Minibinder design against a Strongyloidea EFTu/EF1A C-terminal domain protein

The starting design is an 80-residue minibinder that lays its second and third helices, and the loop after them, against a surface made mostly of β-strands. The target is a Strongyloidea protein containing a translation elongation factor EFTu/EF1A C-terminal domain. All structures and binding outcomes here are computed, not measured.

Target sequence: MALMSVSSKPLCCHRFVASLFLLSHSASHICVGFQATVCIGSVRQTAAIVDMDRPFLEQGKWATVMFELMSAPEHIRSGTPLILRQGRTKGMGEVINVIED

Starting design: SDREWRVILADGETRTMTSSEAVEYVRRFVRENGLNVAELAGGLELILESGDEDGVNRFLRVLYKAAAKRMPFPADDDDS

This is the structural model for those sequences.
């Protein structure tokens, strides 16, 4: 029996693109190479920033960010809210695109 | 400082608010939905200072989605 689909399906991926807002940060900014725990629905895993639409992201600003999951691929759906945490660094955002494996 | 903003509410209604009202709206919303409040209100204040109305409404849209999915926002270190 086919399930009635939602407007976006979760896809298995190692990389995804999200909008990210930096709520707080213990340093002046974050950039490519920054690693943090991302929470996306039931997914909770360390991810690294592998690309960004600006050279660095400061507190109180938005960026479009490509994340790479560091442990295992996960099923992620576009439009899902994202929470980012590493120590005192906190961010919030939303998955824009998933790069299917 | 206390300029007015056209703010899109969780139900899609648009309301005109001052900066102070928008911050209080967010504080009430996050309290009522069991979210961590301190960093969220601070983040909104920074966007309001920049004059970025689209950024304000993007922030709120993400907040509404997170509350609807009952995603926990990170609390301050609650294991120590």

On the binder's helix 2, Glu39 forms a salt bridge with target Lys90, while Leu40, Leu46 and Ile47 rest against target Leu23, Gln59/Gly60 and Phe21, respectively. On helix 3, Phe59 and Val62 cover target Met92, Arg58 lies against target Trp62, and Lys65 pairs with target Glu94. In the loop, Met71, Phe73 and Pro74 gather around target Ile83, and Asp76 pairs with target Lys90.

Substitutions are always in the binder. Each step is made from and compared with the working design, the best one so far.

Step 1. E39M with G55S is predicted to diminish binding. On helix 2, Met39 keeps glutamate's packing against target Lys90 and reaches target Leu23, but has no charge for the salt bridge. Binder Leu40 loses its contact with Leu23, and binder Asp76 its bridge to Lys90. Ser55 on helix 3 only grazes target Trp62, as glycine did. The new packing may not make up for these losses, though neither substitution is tested alone.

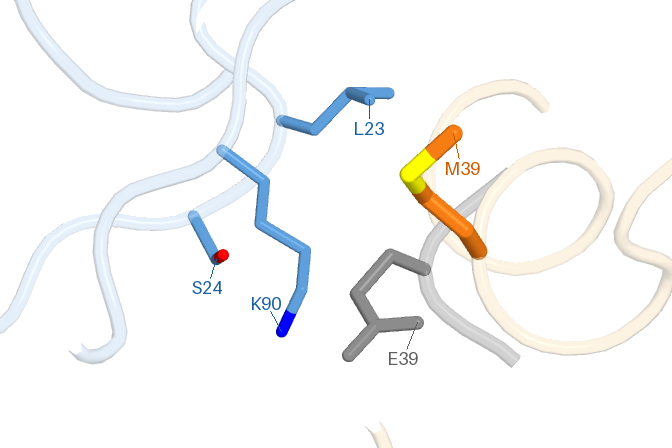
E39M beside target Leu23, Ser24 and Lys90, with the old side chain in gray, the new one in orange and target residues in blue. The close-ups each come from a single predicted structure, whose polar contacts are dashed; the text goes by what most predictions agree on, which may be fewer bonds.

Step 2. The combination E39Q, F73L, P74Q and A75Q underperforms in silico. Neutral Gln39 still lies against target Lys90 but forms no salt bridge. In the loop, Leu73 keeps target Ile83 and loses Met92, and Gln74 gives up proline's packing on target Ile83 and Arg85. Gln75 retains the backbone hydrogen bond to Arg85 and adds a hydrogen bond to target Arg44. Thinner nonpolar packing by the loop is a plausible cost.

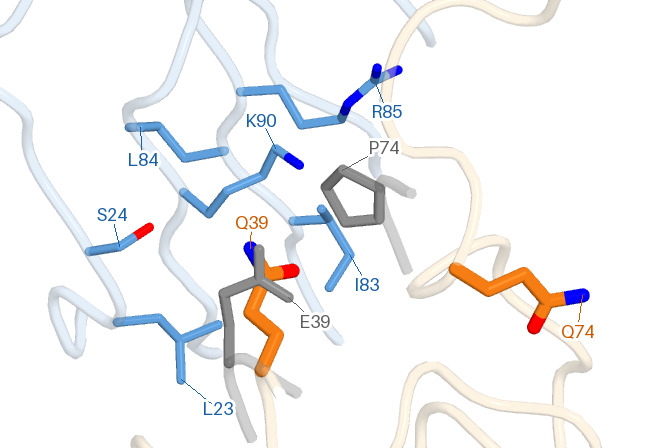
E39Q and P74Q with target Leu23, Ile83, Arg85 and Lys90.

Step 3. Together, E39P, L40P, G43R and K69L are predicted to be very harmful. The variant cannot be placed reliably on the target, so its contacts are unknown. Adjacent prolines probably disrupt helix 2 where it meets target Lys90 and Leu23, and arginine may crowd the spot where Gly43 skims target Phe21 and Leu23. Any effect of replacing Lys69, which lies on target Pro81, is hidden among these changes.

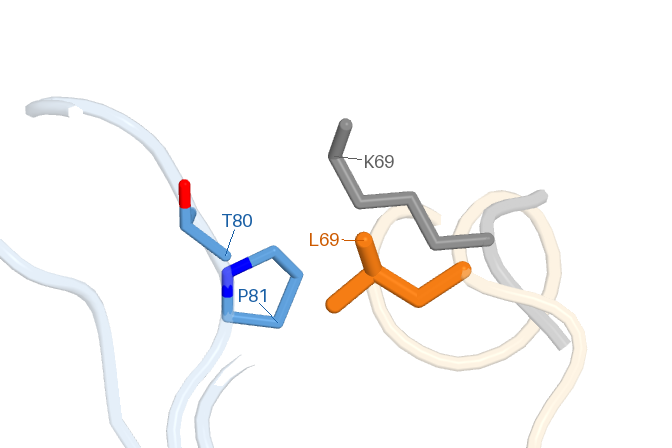
K69L near target Thr80 and Pro81, with the variant laid onto the earlier design's pose.

Step 4. Binding is predicted to diminish with F59Y and K65R, both on helix 3. Tyr59 keeps phenylalanine's contacts with target Phe21 and Met92 and adds Leu23 and Trp62. Arg65 repeats what lysine does, hydrogen bonding to the backbone of target Gly79, packing against Pro81 and pairing with Glu94. The contacts do not explain the decline, although a hydroxyl may be costly to bury in such a nonpolar patch.

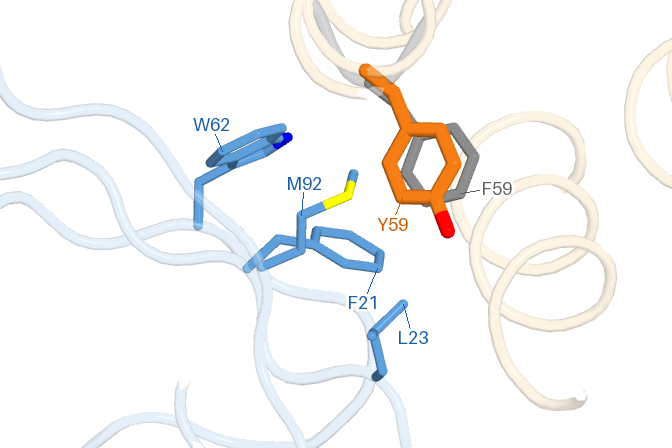
F59Y among target Phe21, Leu23, Trp62 and Met92.

Step 5. G43K with M71L underperforms badly in silico. No dependable binding arrangement emerges. In the working design, Gly43 passes close to target Phe21 and Leu23, and Met71 reaches from the loop to target Cys39, Ile40, Pro81, Leu82 and Ile83. A long, charged lysine could obstruct helix 2, or the shorter leucine could loosen the loop; this step cannot distinguish the two.

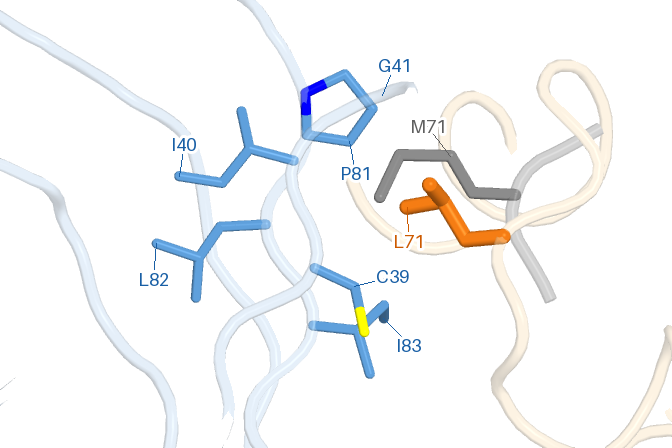
M71L with target Cys39, Ile40, Pro81, Leu82 and Ile83.

Step 6. E39L with M71L is predicted to boost binding greatly. Leu39 trades the salt bridge for packing against both target Leu23 and Lys90, whose long hydrocarbon stem can suit a nonpolar partner. Leu71 touches less than methionine did, keeping target Pro81 and Ile83. Binder Pro74 slips off Ile83, and Asp76 loses its bridge to Lys90, so the starting bridges to that lysine appear dispensable.

Leucine's compact shape and good helix propensity may help at position 39, but the credit belongs to the pair. Because M71L is tolerated here, G43K becomes the likelier cause of the result in step 5. Both leucines enter the working design.

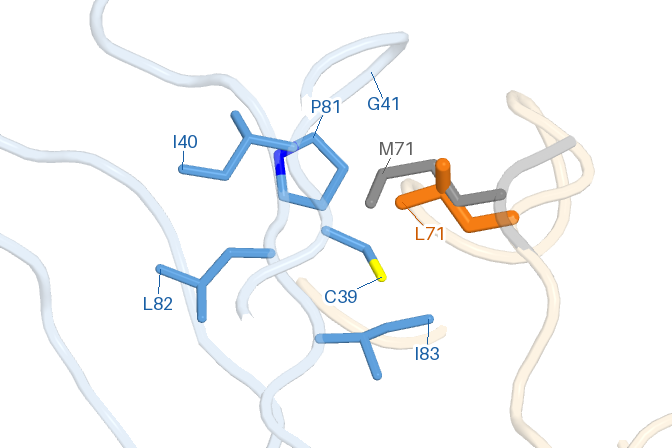
M71L shown against target Cys39, Ile40, Pro81, Leu82 and Ile83.

Step 7. A22L with L46R outperforms the working design in silico. Position 22, on helix 1, has no lasting target contact as either residue. On helix 2, Arg46 preserves leucine's packing against target Gln59 and Gly60 and adds a hydrogen bond to the backbone of target Leu23, while binder Phe59 loses a contact with Leu23. Arginine can both pack along its stem and donate hydrogen bonds at its tip, which may suit this site, but Leu22 could also act through the binder's fold. Both substitutions are carried forward.

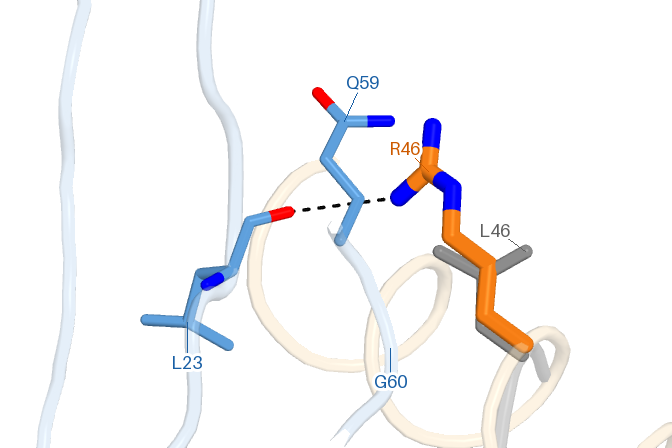
L46R with target Leu23, Gln59 and Gly60.

Step 8. G43V and D77Y are predicted to diminish binding sharply. The model finds no convincing placement for this variant. Tyrosine cannot maintain the salt bridge that loop residue Asp77 makes with target Arg85 in the working design. Valine puts a branched side chain where glycine has none, facing target Phe21 and Leu23. With arginine and lysine at position 43 also accompanying large losses, a lack of room seems more likely than a problem of charge alone.

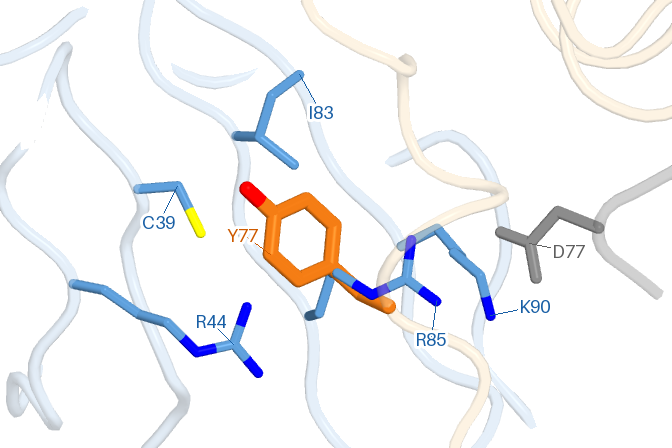
D77Y near target Arg44, Arg85 and Lys90, with the variant superimposed on the earlier design's pose.

Step 9. The pair G43I and F59W is predicted to be severely harmful. Again the complex is too uncertain to read contacts from. Both substitutions add bulk facing target Phe21, one on helix 2 and the other where Phe59 also meets target Met92. Overcrowding is a reasonable inference, but isoleucine at position 43 could account for it, leaving the effect of tryptophan unknown.

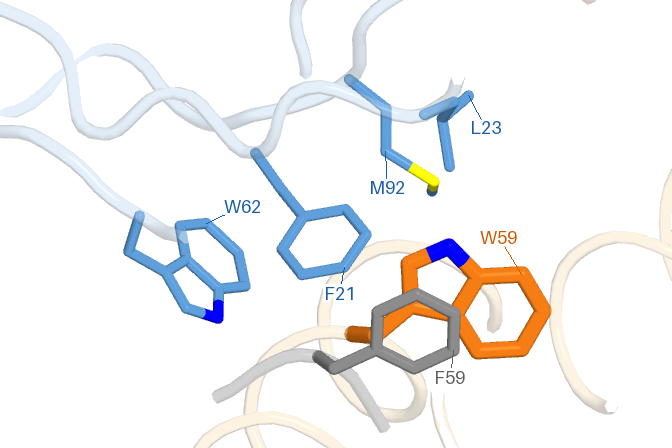
F59W with target Phe21, Leu23, Trp62 and Met92.

Step 10. R46M, I47L, R61K and K69N are predicted to be harmless as a set, with no clear gain. Met46 stays on target Gln59 and Gly60 without the hydrogen bond to Leu23. Leu47 still meets target Phe21, and Asn69 still meets Pro81. Lys61 only brushes target Glu94, where arginine made a salt bridge, and binder Val62 loses contact with target Trp62. Unless the effects cancel, these polar links matter little, which cautions against crediting step 7 to its hydrogen bond. The working design is unchanged.

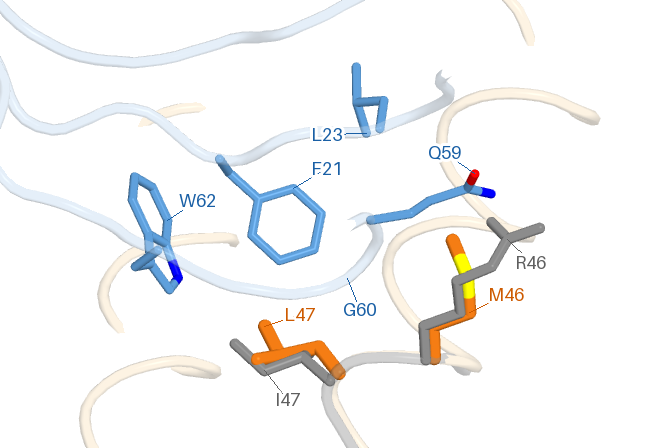
R46M and I47L with target Phe21, Leu23, Gln59 and Gly60.

Step 11. With F59N, L63Q, A66G and F73V, the design underperforms by a wide margin in silico. Its position on the target is unresolved. Asn59 removes the ring that covers target Phe21 and Met92, and Val73 shrinks a residue that now spans target Leu23, Ile83, Lys90 and Met92. Leu63 and Ala66 only lightly touch target Met92 and Pro81, respectively, but a polar glutamine and a flexible glycine could unsettle helix 3. Lost nonpolar coverage probably contributes.

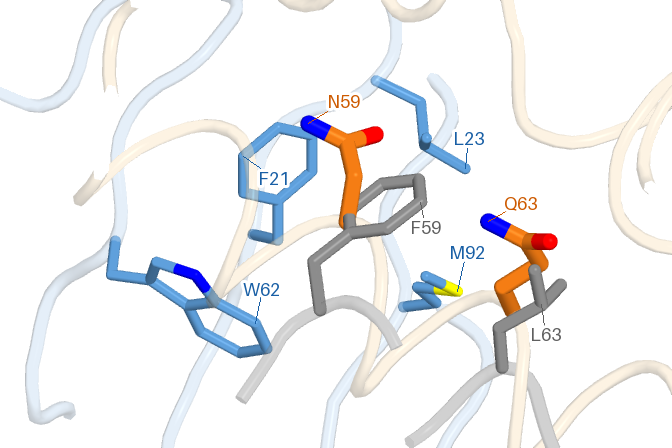
F59N and L63Q near target Phe21, Trp62 and Met92, with the variant overlaid on the earlier design's pose.

Step 12. A steep drop in binding is predicted for F59T with P72N. This variant also lacks a trustworthy bound structure. Pro72 only grazes target Ile83, although it may stiffen the loop, whereas Phe59 sits directly against target Phe21 and Met92. Small, polar threonine is unlikely to fill the ring's place, making it the stronger suspect, in line with step 11.

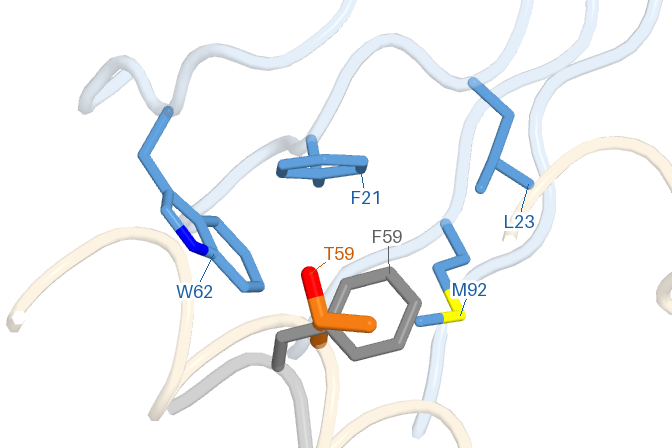
F59T near target Phe21, Leu23, Trp62 and Met92, with the variant placed on the earlier design's pose.

Step 13. I47V with R58S performs about as well as the working design in silico. Val47 on helix 2 still reaches target Phe21, and Ser58 on helix 3 still touches target Trp62. Both contacts survive with shorter side chains, suggesting that neither site demands much length. The substitutions are not carried forward.

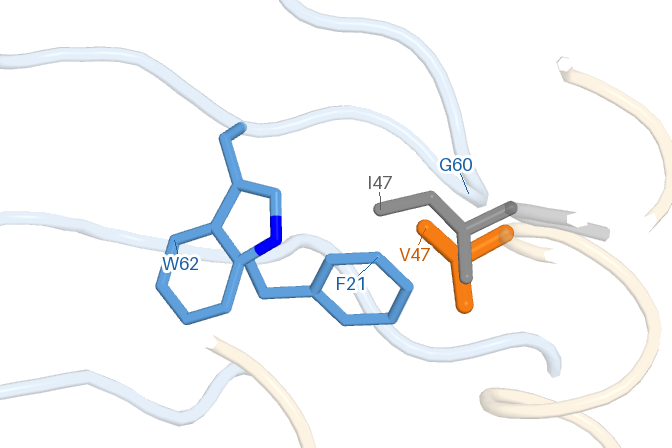
I47V with target Phe21, Gly60 and Trp62.

Step 14. N33H, G55A, A66M and P72A together are predicted to be helpful. The clearest change is on helix 3, where Ala66 only skims target Pro81 but Met66 packs against target Ile83 and Met92. A flexible, nonpolar side chain plausibly fills spare room there, and binder Leu71 also gains contact with target Cys39. Ala55 keeps the backbone hydrogen bond that Gly55 makes to target Trp62 and may steady the helix. His33 on helix 1, like asparagine, makes no persistent target contact, and Ala72 grazes Ile83 as proline did. No substitution is isolated, and all four join the working design.

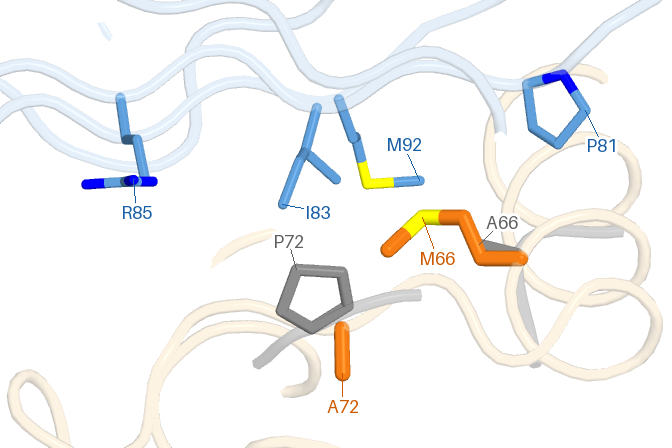
A66M and P72A with target Pro81, Ile83, Arg85 and Met92.

Step 15. L39F with R58K is predicted to be harmful. Phe39 contacts the same target residues as leucine, Leu23 and Lys90. Lys58 stays against target Trp62 and adds a hydrogen bond to target Ser19, and binder Leu63 gains packing on target Met92. These contacts offer no explanation for the decline. Since position 58 accepts serine in step 13, a poorer fit of the rigid ring at position 39 is one possibility.

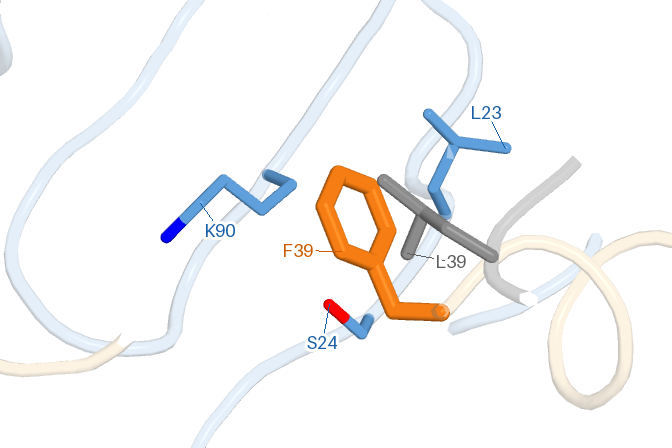
L39F beside target Leu23, Ser24 and Lys90.

Step 16. R61W and V62I, neighbors on helix 3, are predicted to diminish binding substantially. Trp61 makes only glancing contact with target Glu94, as Arg61 does by this stage. Ile62 keeps target Met92, Gly93 and Glu94 but loses Trp62, and binder Pro74 comes away from target Arg85. The Trp62 contact also disappears in step 10 without net harm, so the contacts do not account well for so large a drop. The added bulk may shift how the helix sits.

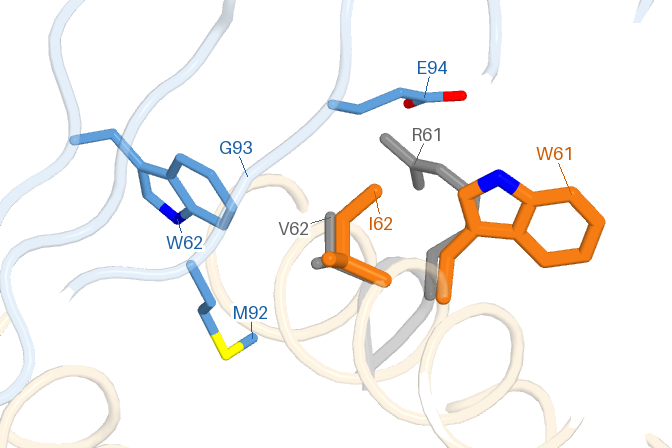
V62I and R61W with target Trp62, Met92, Gly93 and Glu94.

The best design overall comes from step 14 and carries A22L, N33H, E39L, L46R, G55A, A66M, M71L and P72A. It far outperforms the starting design in silico, and its interface is predicted with confidence.

Final design: SDREWRVILADGETRTMTSSELVEYVRRFVREHGLNVALLAGGLERILESGDEDAVNRFLRVLYKMAAKRLAFPADDDDS

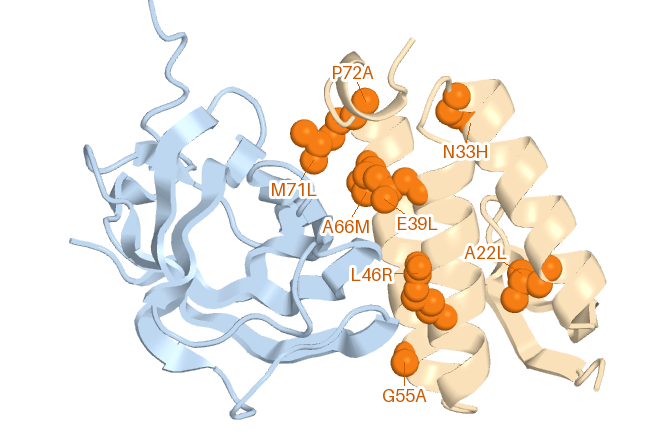
The whole final complex, with the target in pale blue, the binder in pale orange and side chains that differ from the start as orange spheres.

The predictions favor well-fitted nonpolar coverage of target Phe21, Leu23, Pro81, Ile83 and Met92, though every inference rests on substitutions made in groups. On the binder's helix 2, that means leucines at 39 and 40 against Leu23, with glycine at 43 to allow a close approach. On helix 3, it means Phe59 over Phe21 and Met92, a compact Val62 over Met92 and Gly93, and Met66 reaching Ile83 and Met92. In the loop, Leu71 and Phe73 cover Ile83 and its surroundings.

The best design also keeps polar links from binder Arg46 to the backbone of target Leu23, from Lys65 to target Gly79 and Glu94, and from Asp77 to target Lys90. Binder positions 46, 47, 58 and 69 appear to accept some variety, and position 39 needs no negative charge. The predictions argue against bulky side chains at 43, prolines within helix 2, small or polar replacements for Phe59, and enlarging 61 and 62 together.